# Interface variants of a minibinder against a post-transcriptional regulator

The starting design was a 94-residue minibinder that laid its second and third helices against a helical surface of its target, a post-transcriptional regulator. All structures and binding effects described here were computed, not measured.

Target sequence: MGEKQQFEVWQEDVAPILSIKKDEFHELGYDRVSTADLWLYIVDKQKKRKTFMPFYAFVDELLSIKPQDYMTWLTVNTYKEPIDWFKEFEAATETKGIDS

Starting design: SEAAEEAEIEAAEAKESNGEQSEEAVFNRRKARLLRRAIRLILRQLRAAPESKKEGWRALIRMLLSLFEDFSKRVGLPRANAAFIRRVEAELQQ

Predicted starting complex, target first:
Amino acid sequence: MGEKQQFEVWQEDVAPILSIKKDEFHELGYDRVSTADLWLYIVDKQKKRKTFMPFYAFVDELLSIKPQDYMTWLTVNTYKEPIDWFKEFEAATETKGIDS
Amino acid sequence: SEAAEEAEIEAAEAKESNGEQSEEAVFNRRKARLLRRAIRLILRQLRAAPESKKEGWRALIRMLLSLFEDFSKRVGLPRANAAFIRRVEAELQQ
């Protein structure tokens, strides 16, 4: 119960940072990624650790998210939210040519 | 302008790292760029905020600056970013 409240407080505080990270993902060709998607990812990662880190470490981890690790997480967690993997992959490949 | 400052910092980072293009060096410079973008964004929010809300924004910027300074030293980019850090610190003191 208290963990939900703490995450809720942090979400507002990091909202500008989530937006900057989303823009980085878009610049790298992952155009369908939203701030909500990234929030679900980082929250799920924290829940699996079963420990909280200081706010500055949470921010540091958020800014360090690699698209590779996020896409791996999506593959493992697709049973929760259906995702059109071919459309996401094709869009990234088409935008970047062979760089993806 | 922020774009001119950013271009100068990125050029200085390339020089301080001797133009290193390893995956780690590229990642570190990208992360430094993201931290500077975050600090600049929060500074804009501080400037626009009512006085009753400004101290919260200042606290966030101080935390981000501390994180950025420690990161910059750890990855070998302290000189390229020193002026940026001092400028933001000075703005917080007004």

On binder helix 2, L34, L35, L41 and I42 covered a nonpolar patch formed by target P16, I20 and L63. Binder R30, K31, R33 and R37 formed salt bridges with the target's acidic E24, E27 and D60, while binder F27 rested on target S64 and K66. From helix 3, binder L60, M63 and L67 met the target's stretch from F55 to D60.

## Trial 1: L41→V

Binder L41, on helix 2, lay against target P16 and I20. Introducing L41→V was predicted to raise binding, and the swap was carried forward. The shorter valine touched only target I20. A compact aliphatic group may have fitted this pose more easily, although the contacts alone did not explain the gain.

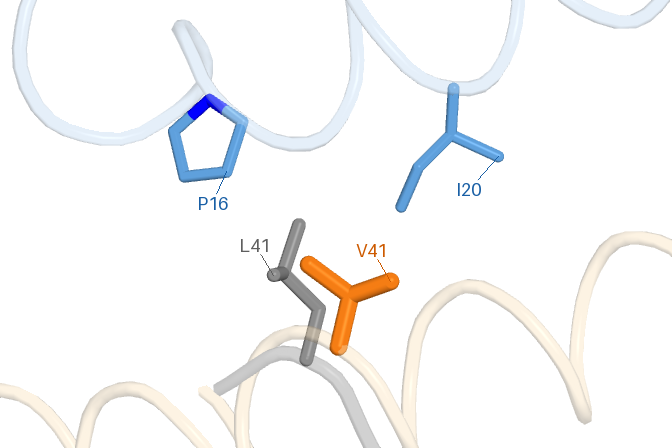
Binder L41→V beside target P16 and I20, with the old side chain in gray, the new one in orange and target residues in blue. Only one of the repeated predictions is pictured each time, with dashes for its possible hydrogen bonds; the text goes by what most predictions agree on, which may be fewer bonds.

## Trial 2: L34→M

In the best design so far, binder L34 on helix 2 rested against target E24. For the binder carrying L34→M, predicted association was strongly disfavored, and leucine stayed. The variant could not be placed on the target with confidence. Methionine is also nonpolar but is longer and more flexible, which suggested that shape mattered here.

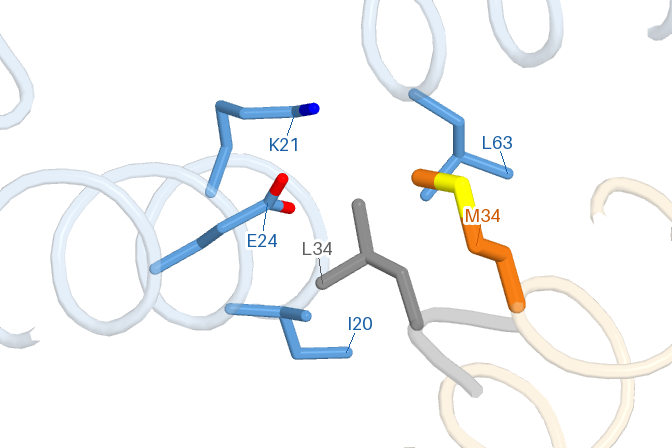
Binder L34→M with target I20, K21, E24 and L63.

## Trial 3: V41→F

This swap put an aromatic ring in place of binder V41, which touched target I20. The V41→F variant seemed, as modelled, to bind less strongly than the best design so far and was dropped. Phenylalanine reached both P16 and I20 of the target, but binder R37 lost its own contact with I20. The ring may have crowded this neighbor one helical turn away.

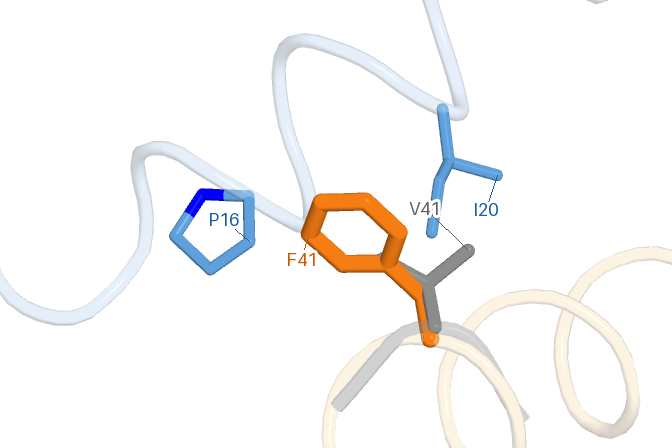
Binder V41→F with target P16 and I20.

## Trial 4: L34→F

Binder L34, still against target E24, was changed to phenylalanine. With L34→F made, the binder was expected to bind far worse, so the swap was rejected. No reliable bound arrangement emerged. A broad, rigid ring probably could not use the space that held leucine.

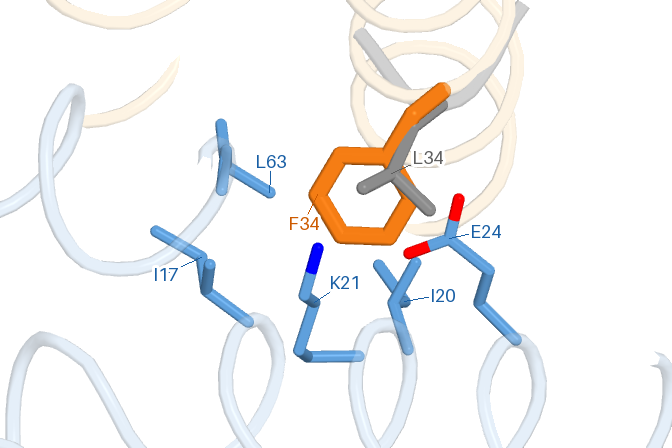
Binder L34→F, overlaid on the earlier design's pose, with target I17, I20, K21, E24 and L63.

## Trial 5: L34→Y + R37→K + I42→L

Three helix 2 residues changed together. Binder L34 had touched target E24, binder R37 had lain on target I20 while pairing with target E27, and binder I42 had met target I17. Introducing the three swaps was predicted to lower binding sharply, and none was kept. The modelled complex was too uncertain to assign contacts. Tyrosine at position 34 was a plausible cause, given the earlier swaps there, but this trial did not isolate it.

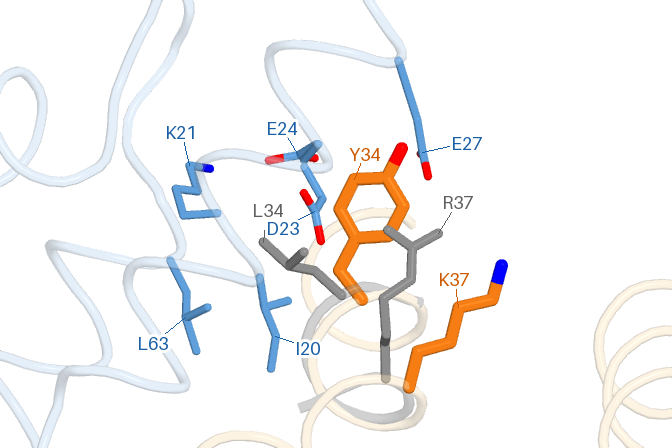
Binder L34→Y + R37→K, overlaid on the earlier design's pose, with target I20, K21, D23, E24, E27 and L63.

## Trial 6: A38→V

Binder A38, on helix 2, only grazed target I20. For the binder carrying A38→V, computed association was heavily disfavored relative to the best design so far, and alanine was retained.

Valine contacted target I17, I20 and L63, while binder V41 gained target P16 and binder L64 gained target V59. However, binder R37 lost its salt bridge to target E27, and binder M63 left target V59. The added bulk probably disturbed a closely fitting surface, at a cost that the new contacts did not repay.

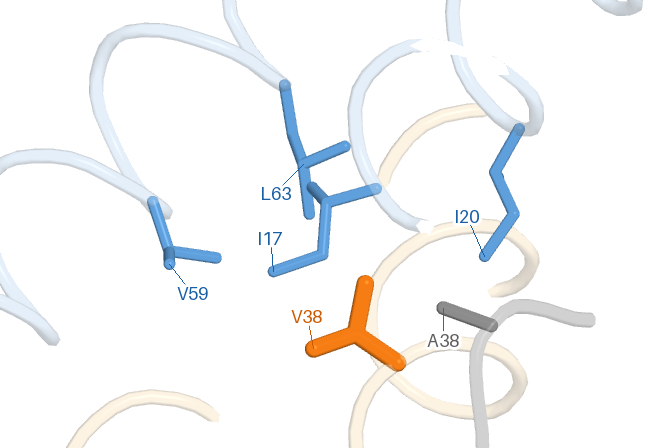
Binder A38→V with target I17, I20, V59 and L63.

## Trial 7: F27→Q

The ring of binder F27, on helix 2, leaned on target S64 and K66. In the prediction, the F27→Q variant appeared to bind less strongly than the best design so far, and it was set aside.

Glutamine found no lasting partner. Binder K31 and L60 gained contacts with target L63 and D13, respectively, but binder R30 came near the like charge of target K21. Binder R37 lost its bridge to target E27, and binder V41 and M63 parted from target I20 and Y56. The penalty may have come from this wider rearrangement more than from any need for a ring.

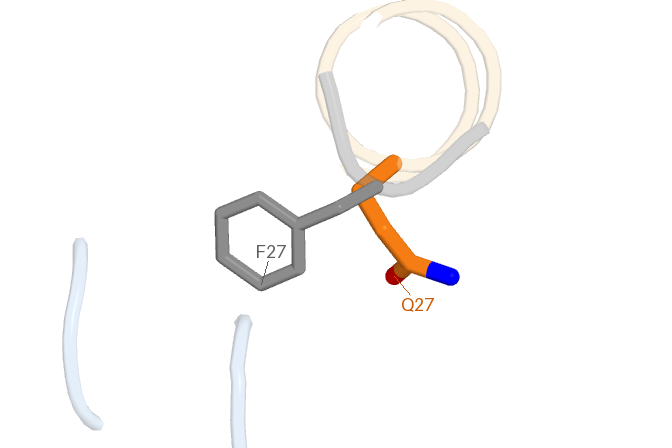
Binder F27→Q, with the old binder overlaid on the new pose and no target residue near enough to be drawn.

## Trial 8: R37→L

Binder R37 lay along target I20 and formed a salt bridge with target E27. Once R37→L was made, the binder was predicted to bind much worse, and arginine stayed. Leucine preserved the contact with target I20 but offered no charge. The position likely favored a long side chain with a positive tip facing the target's acidic surface.

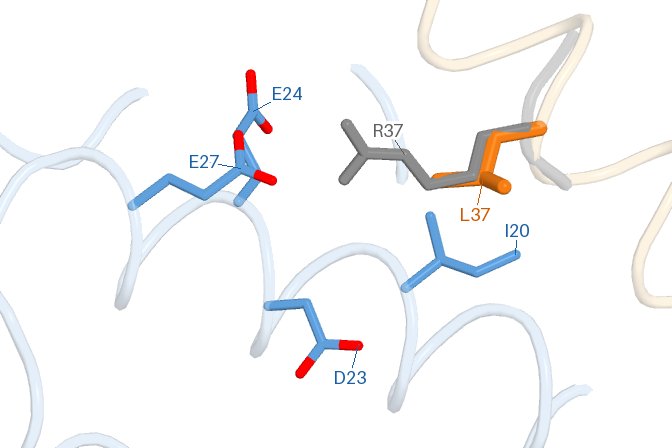
Binder R37→L with target I20, D23, E24 and E27.

## Trial 9: L60→Q

Binder L60, on helix 3, sat against target F55. Introducing L60→Q raised predicted binding, and the variant became the best design so far, carrying both V41 and Q60.

Glutamine still touched target F55 and added a hydrogen bond to the backbone of target Y56. Leucine's side chain cannot make such a bond, which may explain the gain. Contacts on helix 2 also changed: binder R37 switched its salt bridge from target E27 to D23, binder V41 moved from target I20 to P16 and I17, and binder F27 left target S64.

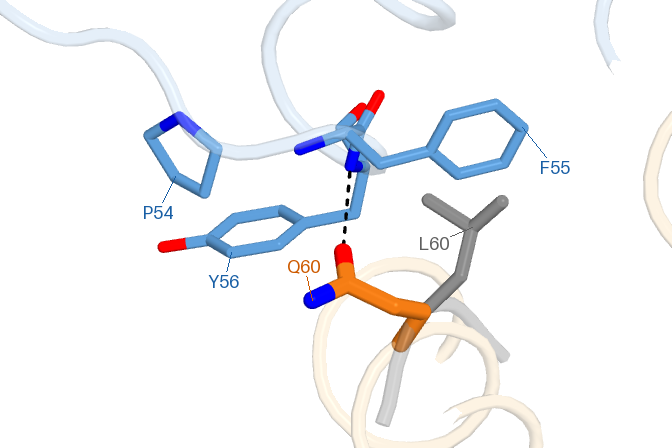
Binder L60→Q with target P54, F55 and Y56, the old binder overlaid on the new pose.

## Trial 10: R30→W

Binder R30, on helix 2, now rested on target E24 and paired with target E27. For the binder carrying R30→W, modelled association was strongly disfavored, and the swap was discarded. Tryptophan settled against target L28, and binder V41 lost target I17. A bulky, mostly nonpolar ring was probably a poor partner for the glutamates that arginine had engaged.

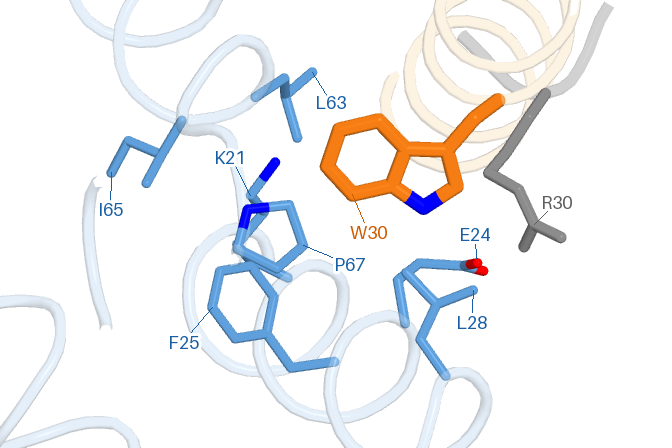
Binder R30→W with nearby target residues including K21, E24, F25 and L28.

## Trial 11: L64→Y

Binder L64, on helix 3, touched target V59. The L64→Y variant seemed, by prediction, to bind about as strongly as the best design so far, which remained unchanged.

Tyrosine hydrogen-bonded to the backbone of target D13 and lay against target P16 and I17. The binder shifted, bringing its F27, K31 and L34 onto target S64, L63 and I20, respectively. In exchange, binder R33 and R37 lost their salt bridges, and binder V41 lost target P16. The gains and losses apparently cancelled.

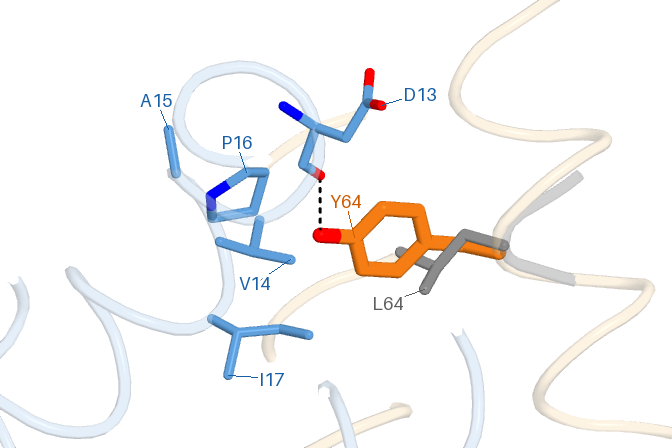
Binder L64→Y with target D13 through I17, the old binder overlaid on the new pose.

## Trial 12: F27→E + V41→L + I42→L

By this point binder F27 had no consistent target contact, binder V41 touched target P16 and I17, and binder I42 touched target I17. With all three swaps made, the binder was expected to bind better, and they were carried forward alongside Q60.

Both leucines met target P16, while the binder's new E27 only brushed target S64. The pose moved, so that binder R30 hydrogen-bonded to the backbone of target L63, though it also approached target K21, and binder K31 gained contact with target L63. Binder R33 and R37 lost bridges to target E27 and D23, respectively, and binder Q45 lost a hydrogen bond to the backbone of target D13. Helix 2 may have seated better overall, but no single swap could be credited.

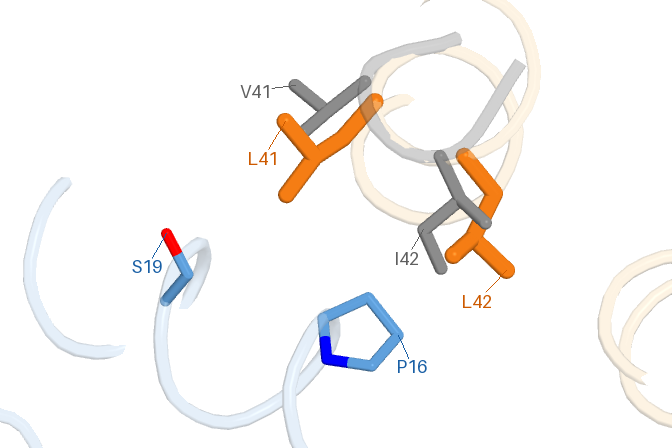
Binder V41→L + I42→L with target P16 and S19, the old binder overlaid on the new pose.

## Trial 13: L41→W

The restored binder L41 lay on target P16. Introducing L41→W lowered computed binding, so leucine was kept. Tryptophan also touched target P16, and binder Q60 gained a hydrogen bond to the backbone of target D13. These contacts did not account for the decline, but together with V41→F the result suggested that aromatic rings were too bulky here.

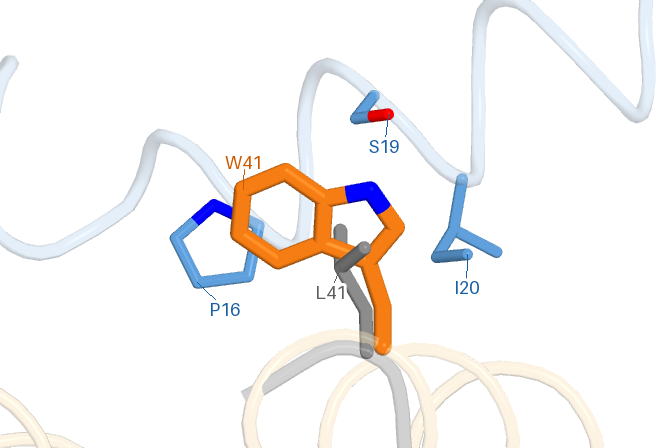
Binder L41→W with target P16, S19 and I20.

## Trial 14: R37→K

In the best design so far, binder R37 contacted target I20 and again bridged to target E27. For the binder carrying R37→K, predicted association was on par with that design, and arginine remained. Lysine kept the contact with target I20 without the salt bridge, and binder Q60 gained a hydrogen bond to the backbone of target D13. Set against R37→L, this suggested that positive charge mattered more than one particular ion pair.

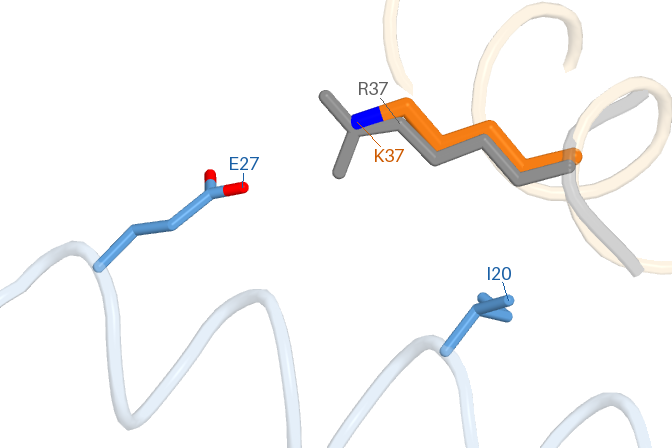
Binder R37→K with target I20 and E27.

## Trial 15: R30→H

Binder R30 bridged to target E24 and hydrogen-bonded to the backbone of target L63, but sat near the positive target K21. As modelled, the R30→H variant seemed to bind about as strongly as the best design so far, and it was not adopted. Histidine hydrogen-bonded to target E24, and binder E27 gained a salt bridge with target K66. These contacts, with less charge repulsion, may have offset the loss of arginine's interactions.

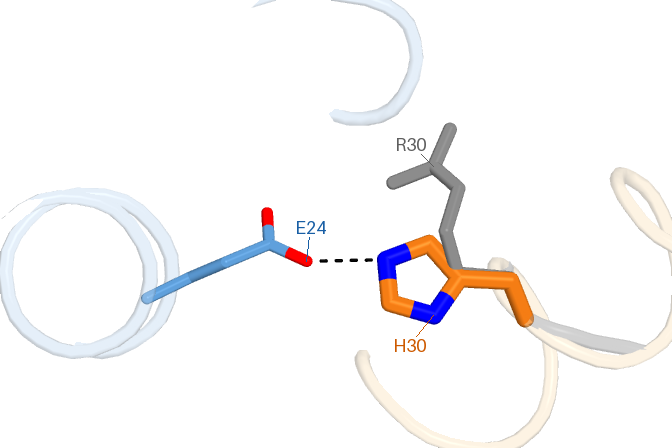
Binder R30→H with target E24, the old binder overlaid on the new pose.

## Trial 16: K31→V

Binder K31, on helix 2, formed a salt bridge with target D60, lay against target L63 and hydrogen-bonded to target S64. If K31→V was made, the binder was predicted to bind far worse, and lysine was retained. The variant had no dependable placement on the target. Short, uncharged valine presumably could not replace lysine's reach or its polar contacts.

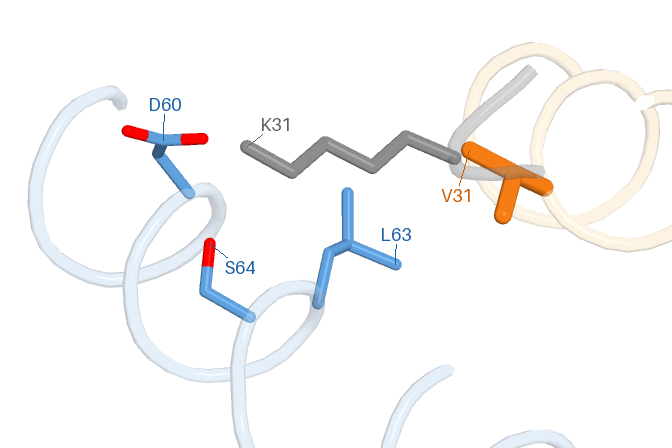
Binder K31→V with target D60, L63 and S64.

## Final design and target preferences

The best design overall came from trial 12 and was predicted to bind far better than the start. It differed by F27→E + I42→L + L60→Q, position 41 having returned to leucine, and its interface was modelled with confidence.

Final design: SEAAEEAEIEAAEAKESNGEQSEEAVENRRKARLLRRAIRLLLRQLRAAPESKKEGWRAQIRMLLSLFEDFSKRVGLPRANAAFIRRVEAELQQ

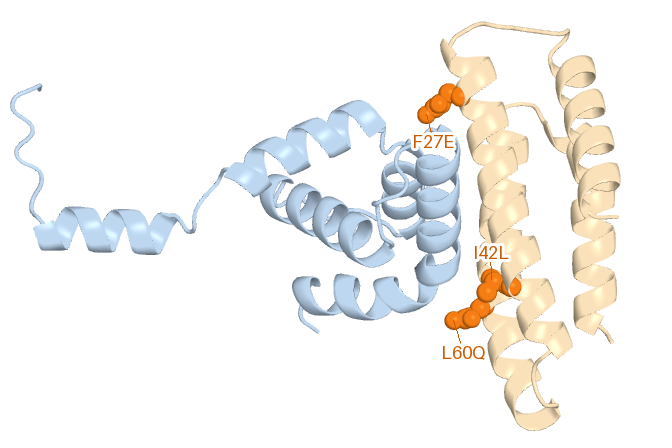
The final complex, with the target in pale blue, the binder in pale orange and side chains that differ from the start as orange spheres.

The predictions favored a closely fitted aliphatic face on helix 2, with binder L34, L35, A38, L41 and L42 covering target P16, I17, I20 and L63. Leucine was preferred at position 34, small alanine at 38, and leucine or valine at 41. On helix 3, binder M63, L64 and L67 extended the packing across target D13, I17, F55 and V59. Tyrosine was tolerated at 64, and glutamine was favored over leucine at 60, although its contacts varied with the pose.

Around this face, the predictions favored polar partners for the target's acidic residues: lysine at binder position 31 for target D60, arginine or lysine at 37 near target E27, and arginine or histidine at 30 for target E24. They disfavored hydrophobic replacements at those three positions, methionine or a ring at 34, added bulk at 38, and aromatic side chains at 41.